The target is a bacterial MerR family transcriptional regulator.

Target sequence: MKIGRLSELTGLSIDTLRYYEKIGLIDPPYRAGGQRLYDPDAVRWIDFLKALKATGMSLEDMKRYALMRARGNATAANRRVMLEKQHATVLARMAELQACAALLEHKIANYHEIEAAHERADRKRTVK

Starting nanobody, numbered sequentially along its chain: DVQLVESGGGVVQPGGSLRLSCVASGYTFDLYSFGWYRQAPGKEREKVAHIDRDDEKIYADSAKGRFTISRDESKNTVYLQMNSLRPEDTAAYYCRAGDYRSGDLYWGQGTLVTVSS

Modelled complex:
Amino acid sequence: MKIGRLSELTGLSIDTLRYYEKIGLIDPPYRAGGQRLYDPDAVRWIDFLKALKATGMSLEDMKRYALMRARGNATAANRRVMLEKQHATVLARMAELQACAALLEHKIANYHEIEAAHERADRKRTVK
Amino acid sequence: DVQLVESGGGVVQPGGSLRLSCVASGYTFDLYSFGWYRQAPGKEREKVAHIDRDDEKIYADSAKGRFTISRDESKNTVYLQMNSLRPEDTAAYYCRAGDYRSGDLYWGQGTLVTVSS
């Protein structure tokens, strides 16, 4: 597929796709008539790269993963270990955010109580 | 997992033809795309041809007009027909499958093509 179609399917800009090619995250495309032609299986790979980036994985680690992937099944165990480490990091961040969410819920509930008490006090002052 | 076994390599004179075969085990065409790659001694592995699940084909400039990639679902086989062979086509040729579901890559063991007079 042409780079424009790959950009549409992955949601990445053409500039980003060219950068990913330059740094080795995706394979160099075929060249045909001055056009870049990408393998259709690249869409699933790029969607996975987007997920890795969203987890906060460093660019260096993403490049290492891509290099291992290019070698095929021989590196499967190494790739699994890398993903297990990233998964643990994501779970730790989720726990932190859950604690933050609980704190916010408590503060919100407290403000509701303050507001209700204020409303009750106003009613007493206005009852004749 | 898919396993790939290449065959059909050999020694051929310049201008000759060869047909490479890649038999895929445990395979359905809807799950994988396929490509042929080659690696000459002392060089990096390079793309030659690719075929996707919709039968769309891509060729490297070095292969256009001389090589044809095709597949036969009934035999679980992908082919590379190589015509008008030149000495610079001498390389180990590898079949590669790309998994549409996982993004994983699978390689065959390779088959050697030698073009010499």

Every structure and binding outcome here comes from computation rather than experiment.

## Candidate 1

The predicted effect of p.Gly98Ile and p.Leu105Ile on binding is neutral. Both sit in the nanobody's CDR3 loop. Gly98 only grazes the target's Asp41, whereas isoleucine rests against it. Ile105 keeps leucine's contact with the target's Arg69, reaches Gly72 and makes a backbone hydrogen bond with Asn73. Meanwhile, the binder's Lys47 and Arg96 lose their salt bridges to the target's Asp39, so gains and losses may cancel. The starting sequence remains the working design, on which further changes are made.

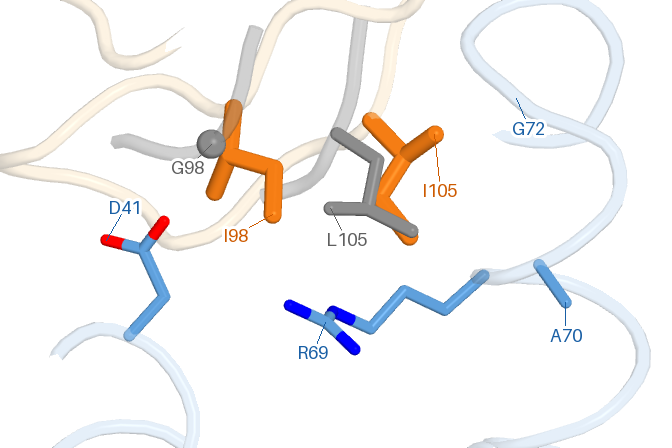
Changes p.Gly98Ile and p.Leu105Ile near the target's Asp41, Arg69 and Gly72, with old side chains gray, new ones orange and target residues blue. Each close-up shows one of several predicted models, with close polar atoms joined by dashes; the text goes by what most predictions agree on, which may be fewer bonds.

## Candidate 2

Combining p.Asp30Ser, p.Tyr100His and p.Leu105Ile yields a binder predicted to grip the target less firmly than the working design. Asp30, in CDR1, has no lasting contact to lose, while Tyr100 lies against the target's Pro40 and Asp41, and Leu105 against Arg69. The candidate cannot be placed reliably on the target, so its contacts offer no explanation. It is set aside.

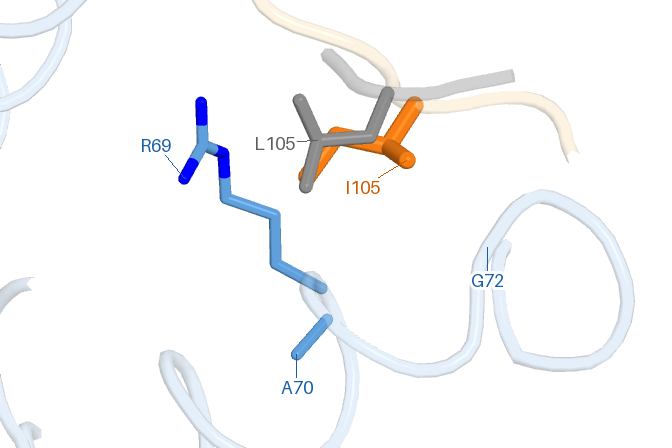
Change p.Leu105Ile beside the target's Arg69, Ala70 and Gly72.

## Candidate 3

Together, p.Asp52Phe and p.Leu105Ser leave the nanobody a much weaker predicted binder. Asp52, in CDR2, originally touches the target's Pro40, and Leu105 touches Arg69. No trustworthy binding arrangement emerges. Phenylalanine may crowd its site, or the small, polar serine may cover arginine's hydrocarbon stem poorly. Neither is kept.

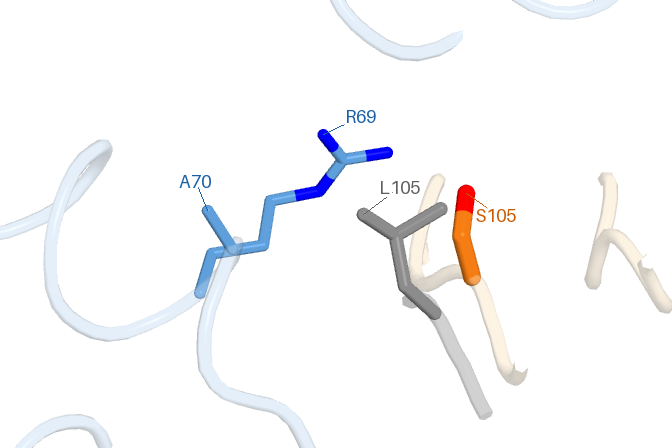
Change p.Leu105Ser near the target's Arg69 and Ala70.

## Candidate 4

The pair p.Tyr100Trp and p.Arg101Lys is expected to weaken binding greatly. Before the changes, Tyr100 meets the target's Pro40 and Asp41, and the Arg101 backbone hydrogen-bonds to Arg44. Afterwards, the binder's position is uncertain. Lysine preserves the positive charge, making tryptophan's larger ring a plausible but unproven cause. The working design stands.

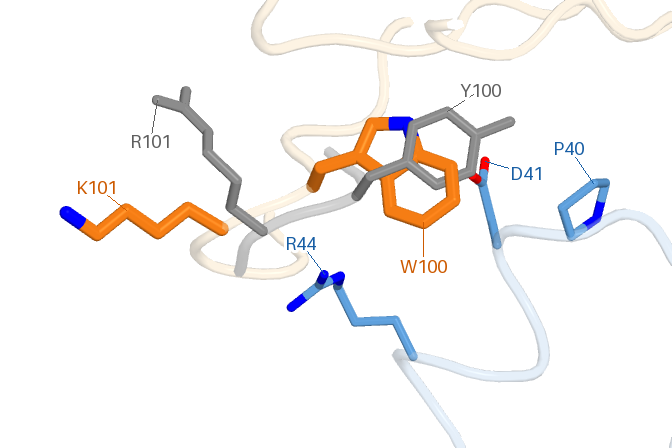
Changes p.Tyr100Trp and p.Arg101Lys with the target's Pro40, Asp41 and Arg44.

## Candidate 5

The modelled effect of p.Tyr100His and p.Gly103Ile on binding is positive. Gly103 offers only a backbone hydrogen bond to the target's Arg69. Isoleucine keeps that bond and adds a side chain that nestles against Arg44, Trp45 and Phe48. His100 gives up tyrosine's contacts with the target's Pro40 and Asp41, instead leaning on Arg44 and hydrogen-bonding to it through the backbone.

Covering an aromatic patch with a hydrophobic side chain is a likely source of the gain, though the changes are not tested separately. The gain comes even as the binder's salt bridges to the target's Asp39 disappear. This becomes the working design.

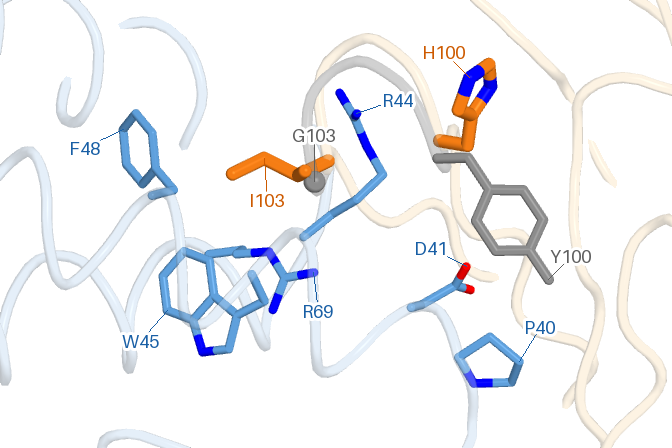
Changes p.Tyr100His and p.Gly103Ile among the target's Pro40, Asp41, Arg44, Trp45, Phe48 and Arg69.

## Candidate 6

Introducing p.Asp52Thr and p.Tyr106Lys yields a binder with a looser predicted grip than the working design. Position 52 moves its contact from the target's Pro40 to Asp41. In CDR3, Tyr106 rests on the target's Asn73, but lysine finds no regular partner, perhaps because a flexible, charged chain is a poor substitute for a flat ring. The binder also sits differently overall, which makes local explanations tentative. Both changes are dropped.

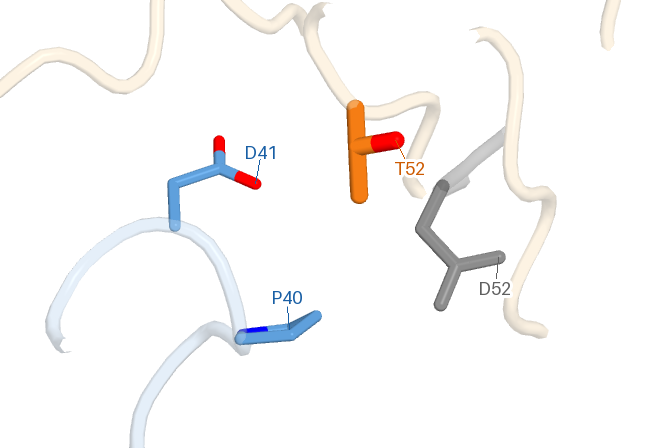
Change p.Asp52Thr beside the target's Pro40 and Asp41.

## Candidate 7

The set p.Glu56Asp, p.Gly98Ile and p.Leu105Ile leaves the nanobody a stronger binder in the prediction. Ile98 turns glycine's glancing contact with the target's Asp41 into a closer fit, and Ile105 stays against Arg69 as leucine does. Position 56, in CDR2, engages the target with neither side chain, and the binder's Asp52 slips away from the target's Pro40.

The same isoleucines bring no predicted gain in candidate 1. The difference may lie in Asp56 or in the loop now carrying His100 and Ile103, a reminder that a change can depend on its background. All three changes enter the working design.

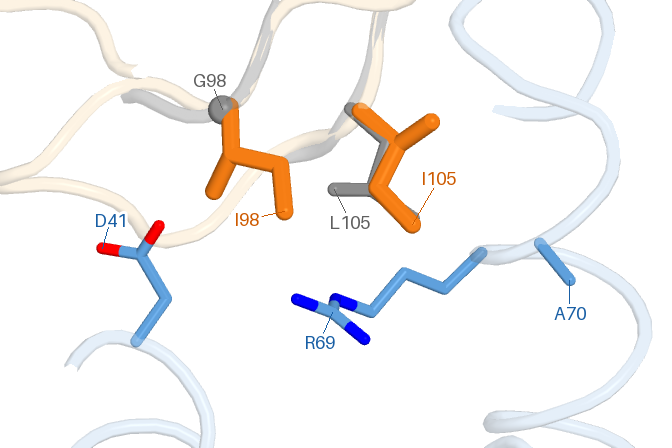
Changes p.Gly98Ile and p.Leu105Ile near the target's Asp41, Arg69 and Ala70.

## Candidate 8

Adding p.Tyr32Leu, p.Asp99Pro and p.Arg101Asp is expected to improve binding. Positions 32, in CDR1, and 101, in CDR3, form no persistent contacts before or after. Asp99 has none either, but the Pro99 backbone hydrogen-bonds to the target's Arg44, and so now does that of the binder's Ser102. His100 loses its close fit against Arg44, and Arg96 loses its salt bridge to the target's Asp27.

Proline restricts backbone rotation and may hold CDR3 in a shape that suits Arg44. Removing a positive charge near this arginine could also help. All three changes are carried forward.

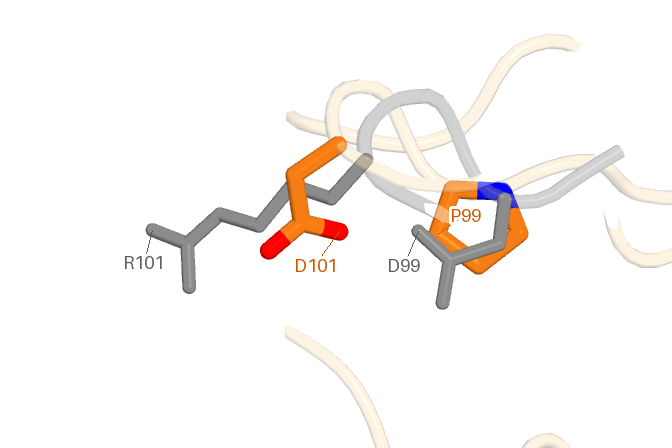
Changes p.Asp99Pro and p.Arg101Asp, with no target residue close enough to be drawn.

## Candidate 9

The computed effect of p.Ser33Asn and p.Arg96Leu on binding is strongly negative. In the working design, Ser33 of CDR1 hydrogen-bonds to the target's Asp41, while Arg96 of CDR3 only brushes Asp39 and Asp41. The candidate has no dependable placement. Asparagine may be too long for serine's bond, and leucine removes a positive charge beside acidic residues. Neither change is retained.

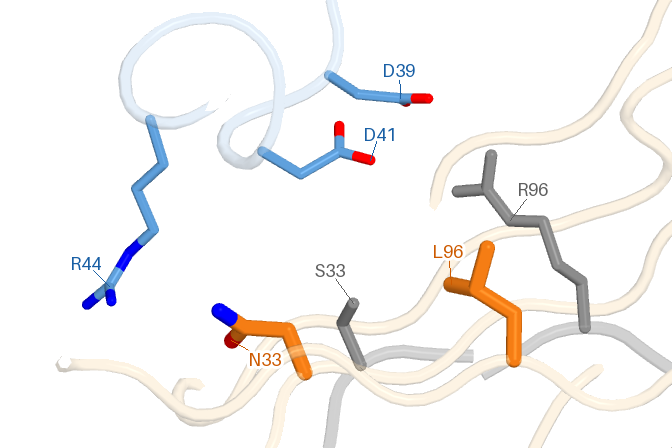
Changes p.Ser33Asn and p.Arg96Leu near the target's Asp39, Asp41 and Arg44.

## Candidate 10

Applying p.Ile98Gly, p.Pro99Asp and p.Ile105Leu yields a binder modelled to hold the target less firmly than the working design. These changes restore the starting residues. Leu105 still meets the target's Arg69, but Gly98 lets go of Asp41, and the backbones at binder positions 99 and 102 lose their bonds to Arg44. This fits the idea that Ile98 and Pro99 help organize the loop. The working design is unchanged.

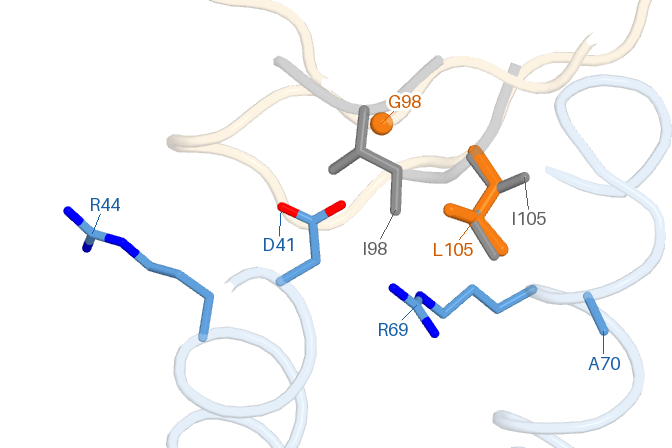
Changes p.Ile98Gly and p.Ile105Leu with the target's Asp41, Arg44, Arg69 and Ala70.

## Candidate 11

In the prediction, p.Ser33Ala, p.Tyr59Asn and p.Ile103Met leave the nanobody a far weaker binder. Alanine lacks the hydroxyl with which Ser33 bonds to the target's Asp41. Position 59, in CDR2, merely skims the target around Arg31 with either residue. Met103 preserves isoleucine's contacts with the target's Arg44, Trp45, Phe48 and Arg69. The missing serine bond is the clearest suspect, although methionine's flexibility could carry a cost too. The candidate is discarded.

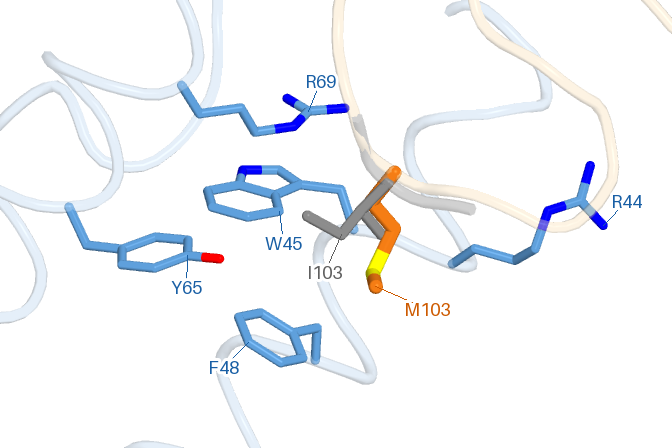
Change p.Ile103Met among the target's Arg44, Trp45, Phe48, Tyr65 and Arg69.

## Candidate 12

Making p.Pro99Leu, p.Ser102Asn and p.Asp104Ile is expected to weaken binding sharply. Leu99 and Asn102 lack their predecessors' backbone bonds to the target's Arg44. Asp104 forms a salt bridge with the target's Arg79, which uncharged isoleucine cannot replace, and Ile104 only grazes Asn73. Losing these polar anchors along CDR3 probably explains the decline. None of the changes is kept.

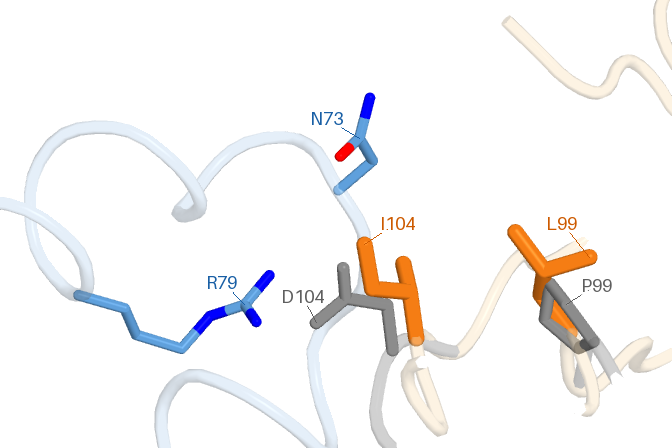
Changes p.Pro99Leu and p.Asp104Ile, with the target's Asn73 and Arg79.

## Candidate 13

The predicted effect of p.His100Trp, p.Ile105Ser and p.Tyr106Leu on binding is markedly negative. The original residues engage the target's Arg44, Arg69 and Asn73, respectively, but the new binder cannot be positioned with any certainty. Trp100 and Ser105 also appear in candidates 4 and 3, with similar predictions. That repetition casts suspicion on both without isolating either. The working design stays.

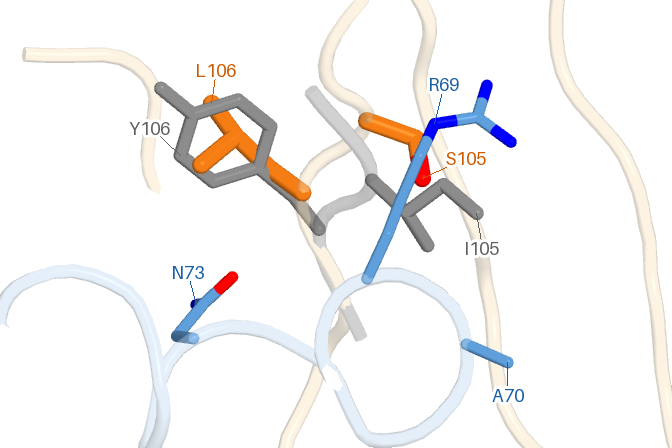
Changes p.Ile105Ser and p.Tyr106Leu near the target's Arg69, Ala70 and Asn73.

## Candidate 14

Combining p.Ile98Trp, p.Pro99Asn and p.Ser102Asn yields a binder whose computed grip is much weaker than the working design's. Trp98 keeps isoleucine's contact with the target's Asp41 and extends to Arg44. However, neither asparagine maintains a backbone bond to Arg44, and the binder's Ile58 parts from the target's Leu37. A larger side chain apparently does not make up for these losses, and the changes are dropped.

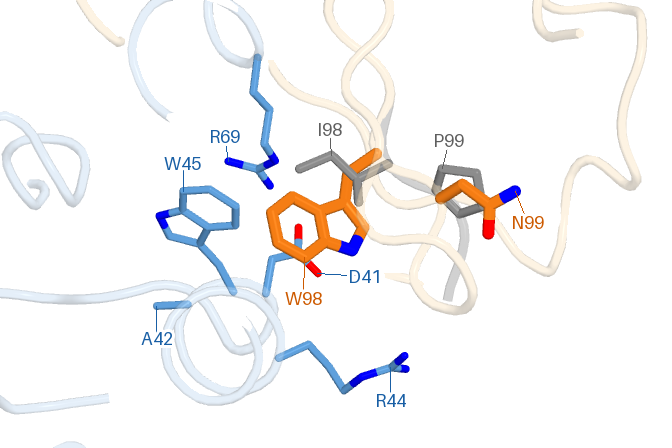
Changes p.Ile98Trp and p.Pro99Asn, with the target's Asp41, Arg44 and Trp45.

## Candidate 15

Together, p.Ser33Asp, p.Asp52Ile and p.Ser102Thr leave the nanobody a weaker predicted binder. Asp33 trades serine's hydrogen bond to the target's Asp41 for a salt bridge with Arg44. Ile52 sits more closely against the target's Pro40 than aspartate does, and Thr102 preserves the backbone bond to Arg44. Salt bridges to the target's Asp39 also return. These apparent gains may be outweighed by placing a negative charge near Asp41. The candidate is set aside.

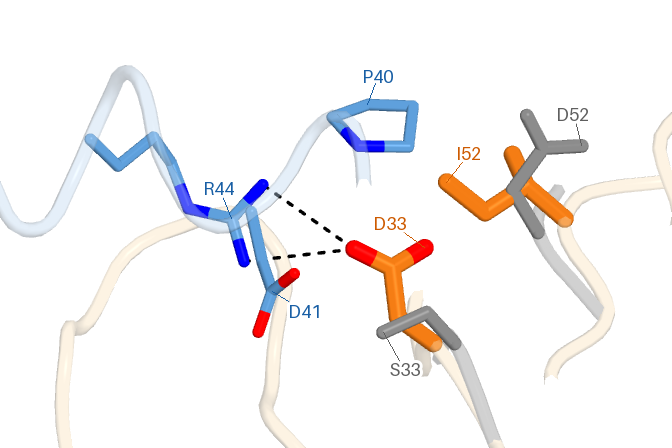
Changes p.Ser33Asp and p.Asp52Ile near the target's Pro40, Asp41 and Arg44.

## Candidate 16

The set p.Asp30Ser, p.Phe34Leu and p.Lys57Thr is expected to leave binding essentially as is. Positions 30 and 34 in CDR1 and 57 in CDR2 make no sustained contact with the target before or after, which probably explains their tolerance. The working design is retained.

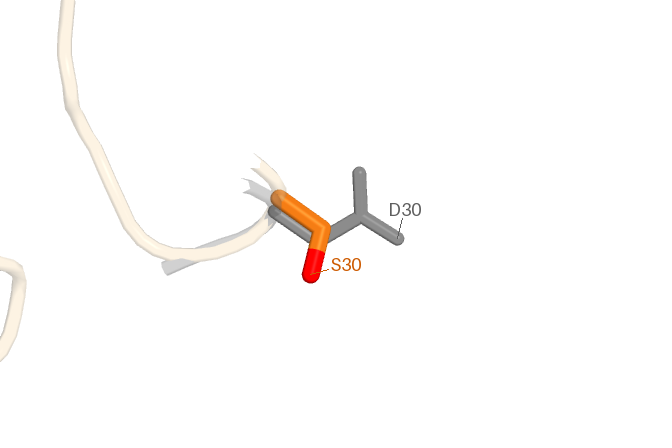
Change p.Asp30Ser, with no target residue near enough to be shown.

## Candidate 17

The modelled effect of p.Ser33Phe and p.Ile105Leu on binding is negative. Phe33 lies against the target's Pro40 and Asp41 but cannot supply serine's hydrogen bond. Leu105 keeps the contact with the target's Arg69 and adds Ala70. Elsewhere, the binder's Pro99 and Ser102 lose their backbone bonds to the target's Arg44, suggesting that the bulky ring may displace CDR3. Neither change is adopted.

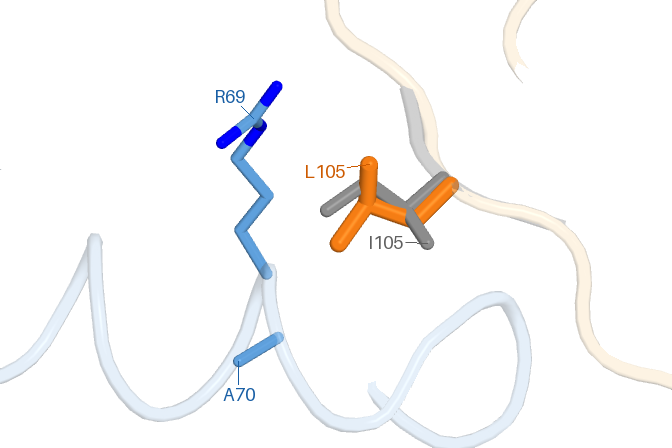
Change p.Ile105Leu beside the target's Arg69 and Ala70.

## Candidate 18

Introducing p.Tyr59Phe, p.Ser102Ala and p.Ile103Val yields a binder predicted to grip about as firmly as the working design. Phe59, like tyrosine, only skims the target's Tyr30 and Arg31. Ala102 loses the backbone bond to the target's Arg44. The shorter Val103 no longer reaches Arg44 either, but still covers Trp45 and Phe48 and bonds to Arg69. Covering the aromatic patch thus seems to matter more than retaining every Arg44 contact. The working design stands.

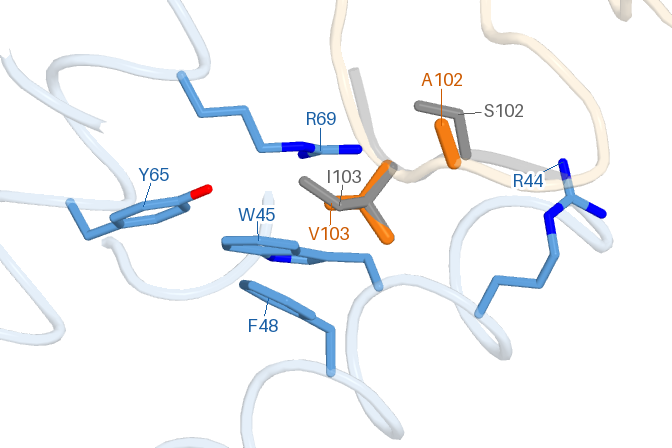
Changes p.Ser102Ala and p.Ile103Val, with the target's Arg44, Trp45, Phe48, Tyr65 and Arg69.

## The final design

The best design overall is candidate 8, which has a confidently modelled interface and is predicted to bind far better than the start. It carries p.Tyr32Leu, p.Glu56Asp, p.Gly98Ile, p.Asp99Pro, p.Tyr100His, p.Arg101Asp, p.Gly103Ile and p.Leu105Ile.

Final sequence: DVQLVESGGGVVQPGGSLRLSCVASGYTFDLLSFGWYRQAPGKEREKVAHIDRDDDKIYADSAKGRFTISRDESKNTVYLQMNSLRPEDTAAYYCRAIPHDSIDIYWGQGTLVTVSS

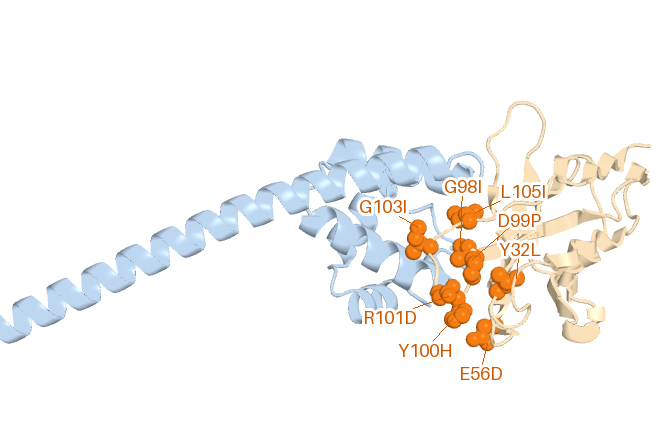
The whole final complex, with the target pale blue, the binder pale orange and side chains that differ from the start as orange spheres.

## What this target wants

The predictions favor a CDR3 that combines hydrophobic contact with backbone hydrogen bonds. Binder position 103 suits a branched hydrophobic residue, isoleucine or valine, over the target's Trp45 and Phe48. Ile98 and Ile105 rest against the target's Asp41 and Arg69, while Pro99 and His100 present their backbones to Arg44. The loop's far end is anchored by an acidic Asp104 facing the target's Arg79 and an aromatic Tyr106 on Asn73.

Outside CDR3, the predictions favor a small hydrogen-bond donor, Ser33, opposite the target's Asp41. The binder's Lys47, Ala49, His50 and Ile58 gather around the target's Tyr30, and Trp107 bonds to the backbone of Ala70, although no candidate tests these residues.

The changes to avoid are replacements of the binder's Ser33, Asp52, Pro99 or Tyr106, loss of the charge at 96 or 104, tryptophan at 100 and serine at 105. Each appears only in candidates with weaker predicted binding, though always alongside other changes. Extra contacts or salt bridges are not enough in themselves: the predictions favor covering the aromatic patch while preserving the hydrogen bond to the target's Asp41 and a loop shaped to meet Arg44.